An arginine flanked by aspartates stands out in one loop of the target, a flavodoxin-like domain-containing protein from Secundilactobacillus. The site around it is made largely of loops, and a 93-residue minibinder meets it with two helices. All structures and binding outcomes described here are predicted by computation, and none has been measured.

Target sequence: MTTARVIFASLTGNNEEIAEFITSELVARGFDALQVEMSQFNEQDLLQCDLAVIVPYTYGEGDLPEEGLDLYDALSELNLTHLTYAVAGSGDIAYGDDFGLAVTKFDARLQSTGATRAVAPLLIDLRMDKTDQQRLRQFVAQIQSILERR

Starting binder: SPRAREKRATYKKALRSISIAASDLVKGGLVDDEERLIFMGMVDILQKATLGDVSPETVEAFNAVRPKLVAILRRHGDEERIRLLDEVARALG

Structure prediction before any mutation:
């Protein structure tokens, strides 16, 4: 059974809803999936799971969540060639170039670890709606497809 | 402290509630671009307060945005969220 961790940070509740949706979709597809808050996530668990999905909020003018800084820094030193990853998150498109930069930063950092990207990062404007849920189903379907080929 | 923790809970409750209203009204096409910015301005202020930034600047911004947001909420009949903003105002002092 493929083990998955959905690691999120949320202030508004929007990312918590995204993480819950992704976790539920993974469980429905037979993954051993658990969601966990970034503030409580042990970075060493990345060495032992098959899939990590990161769901960060973006703060201020493109800043990472404070509770995600330890994870982000640890990724600069980890070799995760066994890991498949994906990144998604909510932001506010009115921020223009700063929209969802935490998602972009985590995606780039995970790529530098040698981990395999399952799917392009997914940015959601505000609270997810039914259209976003369809996008998330496709996102999870692509994750499943990649992991089945490994 | 218990009092500080209670205030942070008030800010967080308001943040989550206002964020839902902002998303629903924006994605429902029920507010214009100017009104969206008023909602997002309040969301930003409540994020700062939830994370512990209750500086005079944050309080001034809250007081400046609040009447504009209340006007929008009242137009949509949302007295419950207006009362929630009153709770935030009392917590900020």
């Amino acid at each position: 059974m493929t083990t998955a961790r959905v690691i999120f940070a949320s202030l508004t509740g929007n990312n918590e809803e995204i993480a819950e949706f992704i976790t539920s979709e993974l469980v429905a597809r037979g993954f051993d999936a658990l969601q966990v808050e970034m503030s409580q996530f042990n970075e060493q668990d990345l060495l032992q799971c098959d899939l990590a999905v990161i769901v960060p909020y973006t703060y201020g003018e493109g800043d990472l969540p404070e509770e995600g800084l330890d994870l982000y820094d640890a990724l600069s030193e980890l070799n995760l060639t066994h890991l498949t990853y994906a990144v998604a998150g909510s932001g506010d498109i009115a921020y223009g170039d700063d929209f969802g930069l935490a998602v972009t930063k985590f995606d780039a950092r995970l790529q530098s670890t040698g981990a395999t990207r399952a799917v392009a990062p997914l940015l959601i404007d505000l609270r997810m709606d039914k259209t976003d849920q369809q996008r998330l189903r496709q996102f999870v379907a692509q994750i499943q497809s990649i992991l089945e080929r490994r | 402290s218990p009092r500080a923790r209670e205030k942070r809970a008030t800010y967080k409750k308001a943040l989550r509630s206002i964020s839902i209203a902002a998303s629903d009204l924006v994605k429902g096409g029920l507010v214009d671009d100017e009104e969206r910015l008023i909602f997002m301005g309040m969301v930003d202020i409540l994020q700062k307060a939830t994370l512990g930034d209750v500086s005079p600047e944050t309080v001034e911004a809250f007081n400046a945005v609040r009447p504009k947001l209340v006007a929008i909420l009242r137009r949509h009949g949302d007295e419950e969220r207006i009362r929630l903003l009153d709770e935030v105002a009392r917590a900020l002092g």

Each mutant is made from the working design, the best binder so far, and compared with it. Mutations always refer to the binder.

## Mutant 1: I20V+L51V

Binder Ile20, on helix 1, rests against target Arg127, while binder Leu51, on helix 2, contacts target Leu11 and Tyr59. Placed in the working design, I20V+L51V leaves predicted binding about where it was and is not kept. Val51 retains both partners and Val20 only grazes the arginine, suggesting that close packing at position 20 is dispensable.

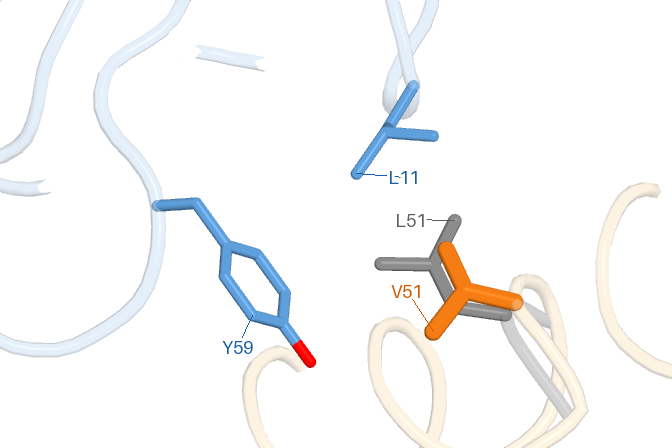
L51V beside target Leu11 and Tyr59, with the old side chain gray, the new one orange and target residues blue. Dashes in these pictures mark polar contacts in a single prediction; the discussion ignores those that don't recur across predictions.

## Mutant 2: R36Q+K48Q

On helix 2, binder Arg36 forms salt bridges with target Asp92 and Asp125, and binder Lys48 brushes target Tyr59. R36Q+K48Q is predicted to be a far worse binder. No reliable bound structure emerges. Losing the charge that pairs with two aspartates is a plausible cause, although the mutations are not tested separately.

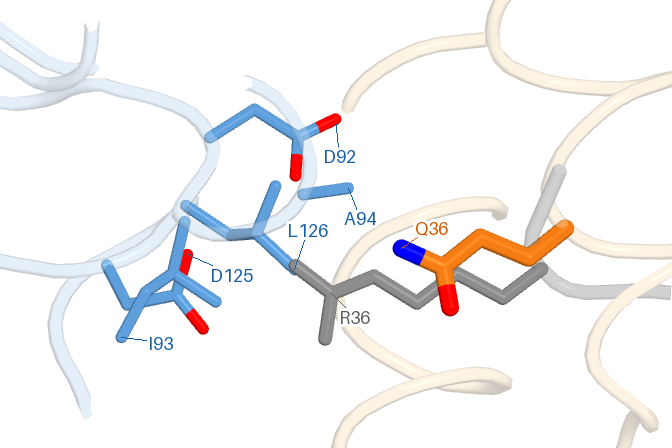
R36Q with target Asp92, Ala94, Asp125 and Leu126.

## Mutant 3: L15F+K27R

Consider L15F+K27R, both on helix 1. Binder Leu15 lies against target Leu11 and Thr12. Binder Lys27 hydrogen-bonds to the backbone of target Asp125 and Arg127 and forms salt bridges with Asp129 and Asp132. Relative to the working design, predicted affinity is sharply lowered. The mutant cannot be placed on the target with confidence, so contacts cannot show which larger side chain is responsible.

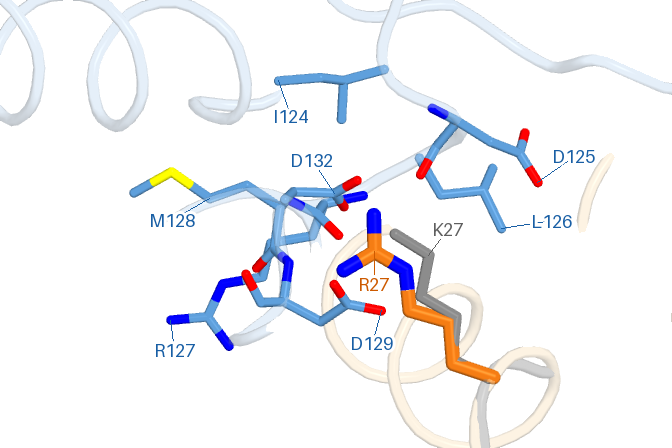
K27R, laid onto the earlier design's pose, with target Asp125, Arg127, Asp129 and Asp132.

## Mutant 4: D24W

Binder Asp24, on helix 1, makes only glancing contact with target Arg127. The D24W mutant performs worse than the working design in the prediction. Tryptophan finds no stable partner, so the mutation may trade a weak attraction to the arginine for an unused hydrophobic ring.

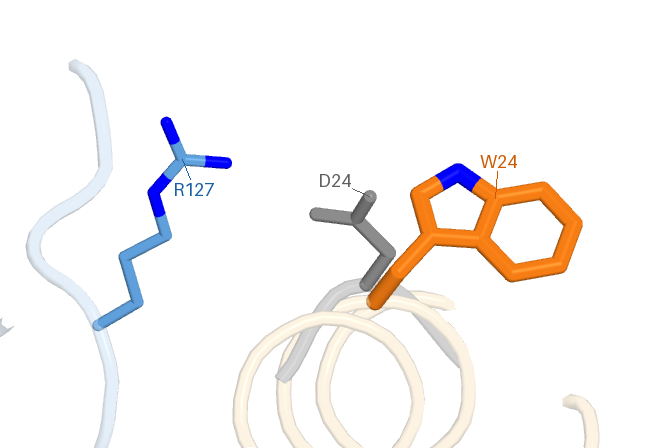
D24W beside target Arg127.

## Mutant 5: Q47M

Binder Gln47, on helix 2, scarcely reaches target Leu11 and Thr12. Q47M at this part of the interface is predicted to favor binding. Methionine settles against target Leu11 and Tyr59, whose hydrophobic surfaces probably suit a flexible nonpolar chain better than an amide. Q47M enters the working design.

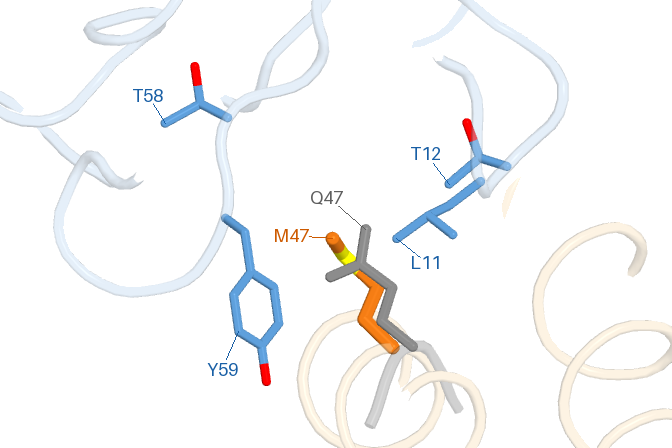
Q47M with target Leu11, Thr12, Thr58 and Tyr59.

## Mutant 6: S19Y+R36K

Binder Ser19, on helix 1, contacts target Thr12, and binder Arg36 bridges target Asp92 and Asp125. Introducing S19Y+R36K causes a large unfavorable shift in computed binding. Tyr19 touches target Thr12, Asn14, Leu126 and Arg127 and hydrogen-bonds to Asn14, but binder Lys36 pairs only with target Asp92. Binder Lys27 also loses its packing against target Asp129, and binder Asp44 its hydrogen bond to target Tyr95. Either the ring's bulk or the missing salt bridge could be at fault.

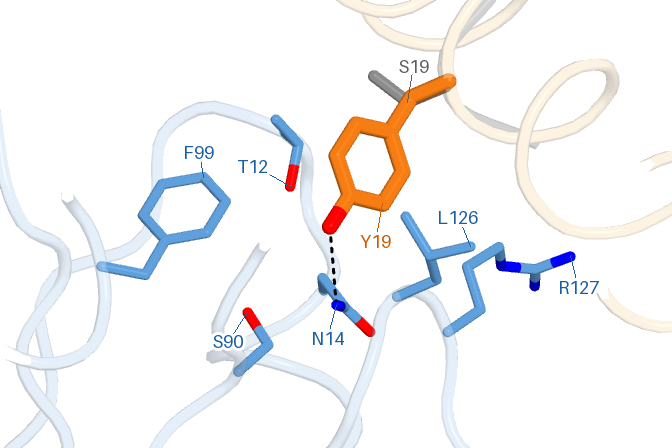
S19Y with target Thr12, Asn14, Leu126 and Arg127.

## Mutant 7: S19D+K48R

Binder Ser19 sits against target Thr12, while binder Lys48 lightly touches target Tyr59. By prediction, S19D+K48R is probably a better binder. Asp19 keeps the threonine contact and adds a hydrogen bond to target Asn14, whereas binder Arg48 stays peripheral. Elsewhere, binder Met40 gains contact with target Ala94, and binder Asp44 loses its bond to target Tyr95. The new hydrogen bond may help, but neither mutation is isolated. Both are carried forward.

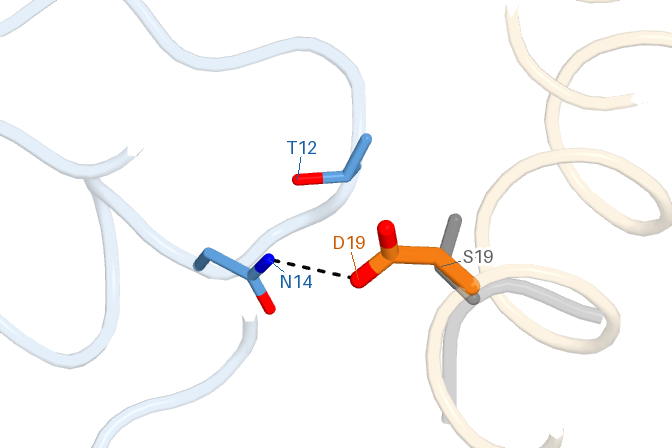
S19D with target Thr12 and Asn14.

## Mutant 8: K12R

Consider K12R, at a helix 1 lysine that just reaches target Leu11. The expected affinity is lower than that of the working design. Arginine merely skims target Ser10 and Leu11, and these contacts do not explain the loss.

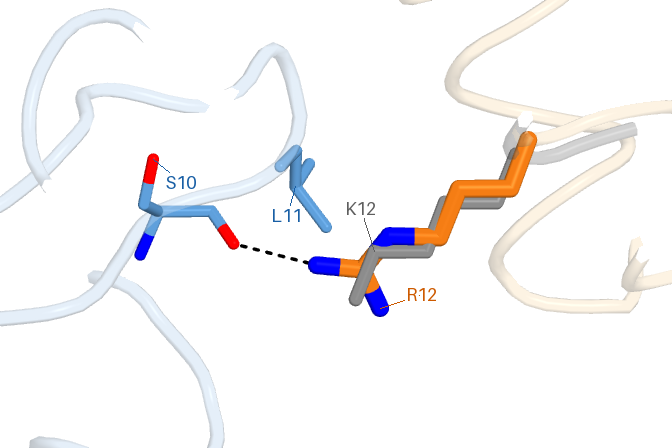
K12R near target Ser10 and Leu11.

## Mutant 9: M40I

Binder Met40, on helix 2, lies across target Asp92, Ala94 and Tyr95. Modelled against the target, M40I does worse than the working design. Isoleucine keeps two of these partners but misses Ala94, probably because its branched chain has less reach.

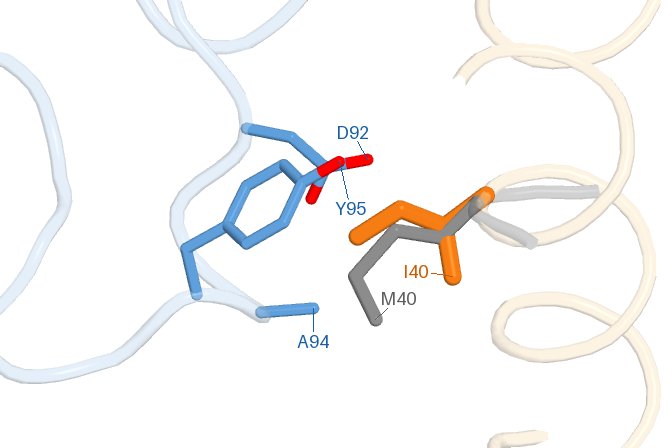
M40I with target Asp92, Ala94 and Tyr95.

## Mutant 10: D19E

Binder Asp19 touches target Thr12 and hydrogen-bonds to Asn14. D19E strongly disfavors binding in the model. Glutamate keeps both interactions, but binder Met40 exchanges target Ala94 and Tyr95 for Leu126, and binder Ile20 gains contact with target Arg127. Since the charge is unchanged, the extra methylene may be nudging the binder out of position.

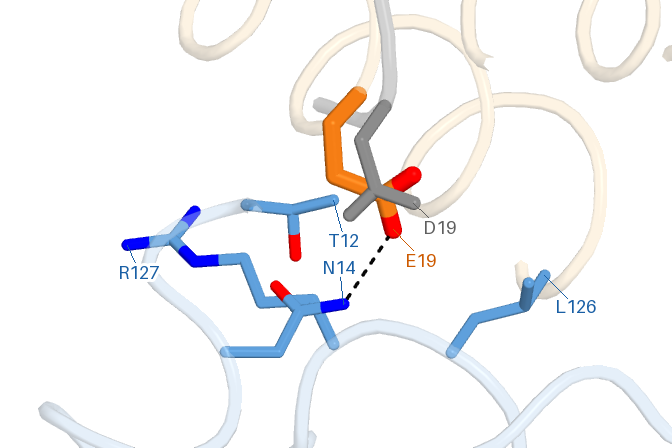
D19E with target Thr12, Asn14, Leu126 and Arg127.

## Mutant 11: R16A

Binder Arg16, on helix 1, hydrogen-bonds to the backbone of target Leu11, leans on Thr12 and forms a salt bridge with target Glu16. In the working design, R16A shifts predicted binding far in the unfavorable direction. Alanine retains only a faint contact with target Thr12, so the lost polar interactions and packing are the likely cause.

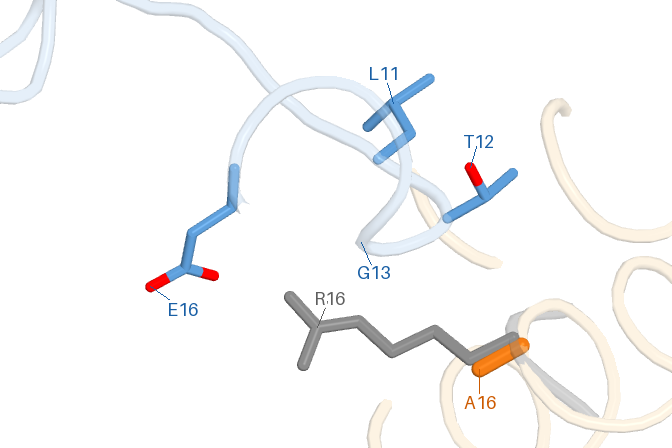
R16A with target Leu11, Thr12, Gly13 and Glu16.

## Mutant 12: A22Q

Binder Ala22, on helix 1, hardly meets target Leu126. A22Q is predicted to be a better binder. Glutamine packs against that leucine and hydrogen-bonds to target Asp92, apparently spanning a gap that alanine leaves open. Binder Arg16 also gains contact with target Gly13 and hydrogen bonds to Asn14 and the Thr12 backbone. A22Q joins the working design.

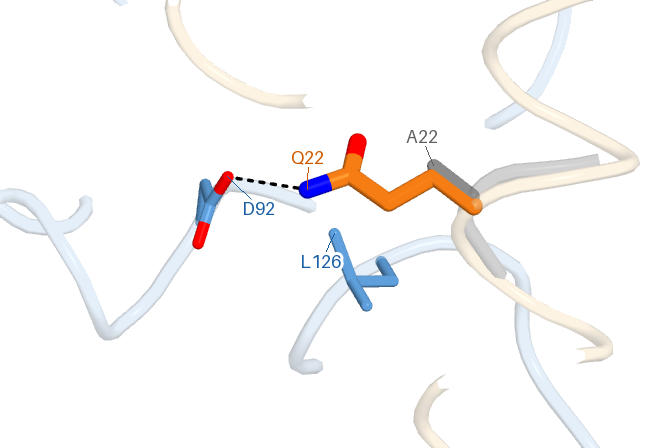
A22Q with target Asp92 and Leu126.

## Mutant 13: K12Q

Take K12Q, which replaces the binder lysine that grazes target Leu11. Predicted affinity is neither clearly raised nor lowered, and the working design stands. Gln12 hydrogen-bonds to the backbone of that leucine, while binder Arg16 gives up its three newly gained contacts. The changes may offset each other, or both may matter little.

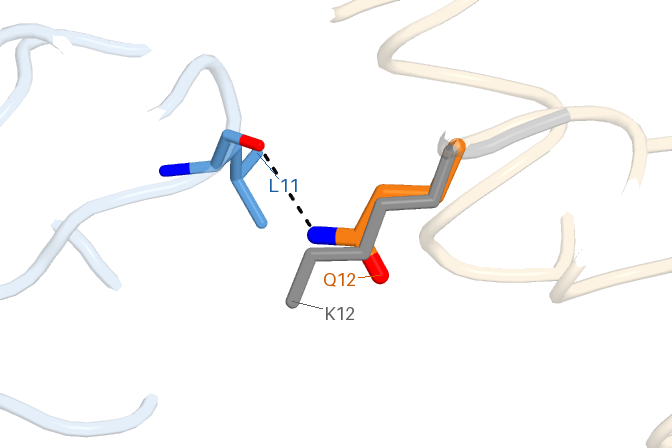
K12Q beside target Leu11.

## Mutant 14: R16Y

Binder Arg16 now engages target Thr12, Gly13 and Asn14 and forms a salt bridge with Glu17, despite the nearby positive charge of target Arg127. The R16Y mutant is computed to perform far worse than the working design. Tyrosine still covers target Thr12 and Gly13 but makes none of the polar bonds. Together with R16A, this suggests that packing alone is insufficient here.

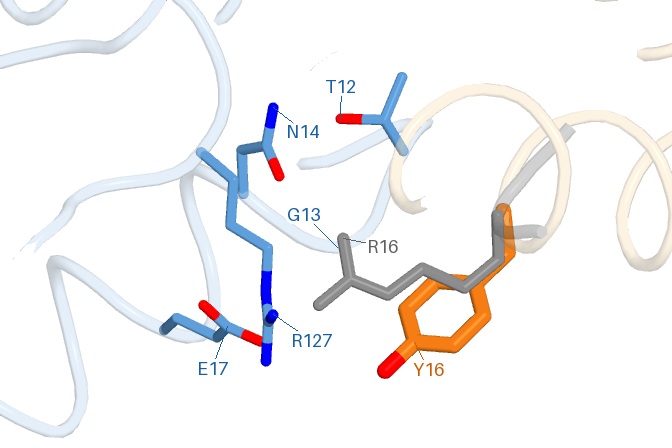
R16Y with target Thr12, Gly13, Asn14, Glu17 and Arg127.

## Mutant 15: D19N+M40K

Binder Asp19 contacts target Thr12 and Asn14, and binder Met40 covers target Asp92, Ala94 and Tyr95. D19N+M40K has a roughly neutral influence on predicted binding and is not adopted. Asparagine preserves the aspartate's contacts, and lysine still reaches target Ala94 and Tyr95. Binder Asp44 regains its bond to target Tyr95, while binder Arg16 trades the contacts gained with A22Q for a salt bridge to target Glu16. Length may matter more than charge at both positions, though opposing effects could be cancelling.

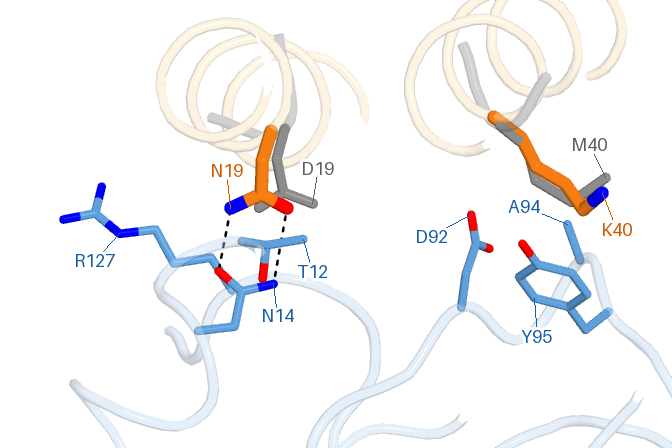
D19N+M40K with target Thr12, Asn14, Asp92, Ala94 and Tyr95.

## Mutant 16: K27N

Binder Lys27 bonds to the backbone of target Asp125 and Arg127 and pairs with Asp129 and Asp132. Placing K27N in the working design shifts modelled binding sharply for the worse. Asparagine only brushes target Arg127 and Asp129. It seems too short to reach the backbone oxygens, and it has no charge to offer the aspartates.

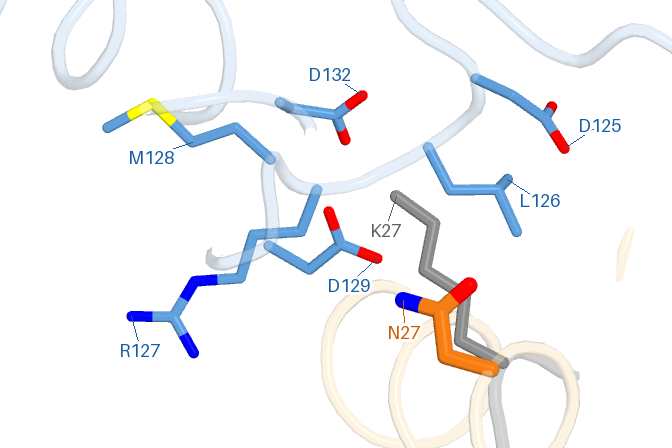
K27N with target Asp125, Arg127, Asp129 and Asp132.

## Mutant 17: M47F

Binder Met47 rests on target Leu11 and Tyr59. The prediction marks M47F as probably a worse binder. Phenylalanine keeps both partners, but binder Leu51 loses them and binder Leu15 loses target Leu11. New hydrogen bonds link binder Asp19 to target Thr12 and binder Asp44 to target Tyr59. The rigid ring may hold the neighboring leucines off the surface, costing more than those bonds return.

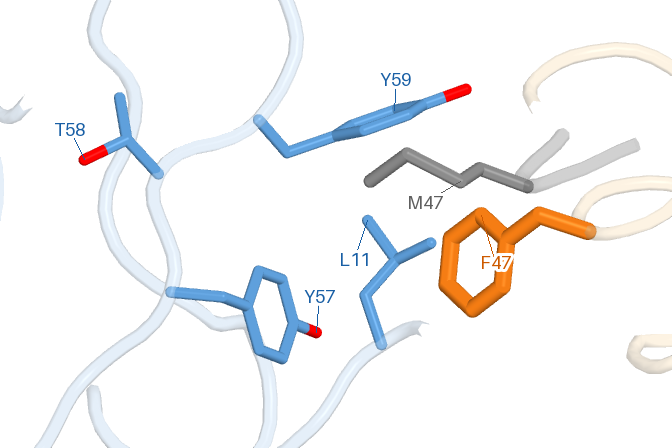
M47F with target Leu11, Tyr57, Thr58 and Tyr59.

## Mutant 18: K27L+L51I

Consider K27L+L51I. Binder Lys27 engages the target's acidic stretch from Asp125 to Asp132, and binder Leu51 touches target Leu11 and Tyr59. Predicted affinity falls far below that of the working design. Isoleucine keeps both contacts, whereas binder Leu27 meets only target Leu126. Binder Arg16 also swaps the contacts gained with A22Q for bonds to target Glu16 and the Leu11 backbone. In light of K27N, loss of the lysine is the likelier cause, although L51I may contribute.

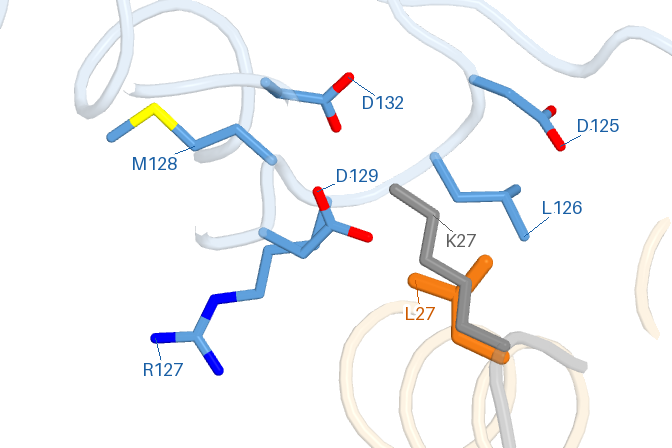
K27L with target Asp125, Leu126, Arg127, Asp129 and Asp132.

## The resulting design

The best design overall is mutant 12, which carries S19D+A22Q+Q47M+K48R. It is predicted to bind far better than the starting binder, and its interface is modelled with confidence.

Final binder: SPRAREKRATYKKALRSIDIAQSDLVKGGLVDDEERLIFMGMVDILMRATLGDVSPETVEAFNAVRPKLVAILRRHGDEERIRLLDEVARALG

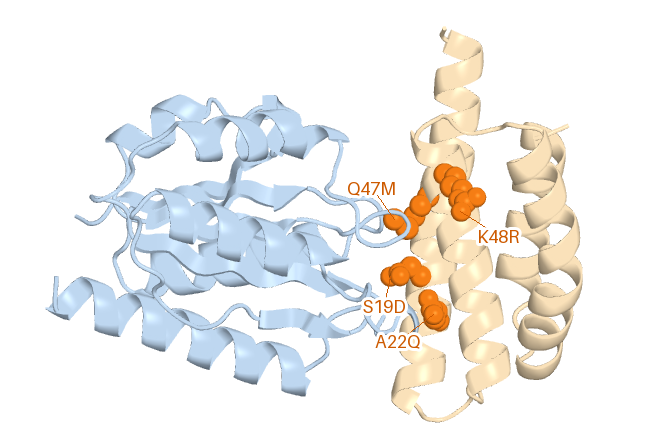
The final complex, with the target pale blue, the binder pale orange and side chains that differ from the start as orange spheres.

## What the target favors

The predictions favor three positively charged binder residues facing acidic parts of the target. Arg16 engages the target segment from Thr12 to Glu17, and binder Lys27 joins backbone hydrogen bonds with salt bridges to target Asp129 and Asp132. Binder Arg36 spans target Asp92 and Asp125. Every mutant that replaces one of these is predicted to be far worse, although the evidence for Arg36, and against swapping lysine and arginine at positions 27 and 36, comes only from double mutants.

Between these anchors, the models favor a short hydrogen-bonding side chain such as aspartate at binder position 19, facing target Asn14, and glutamine at 22, reaching target Asp92 and Leu126. Position 40 appears to need a long, unbranched chain over target Ala94 and Tyr95. Methionine at 47 shares the hydrophobic patch of target Leu11 and Tyr59 with binder Leu15 and Leu51, while valines at 20 and 51 are tolerated together.

Besides replacing the anchors, the changes to avoid are those that add bulk where the models do not reward it: a longer chain at binder position 19, phenylalanine at 47, tryptophan at 24 and arginine at 12.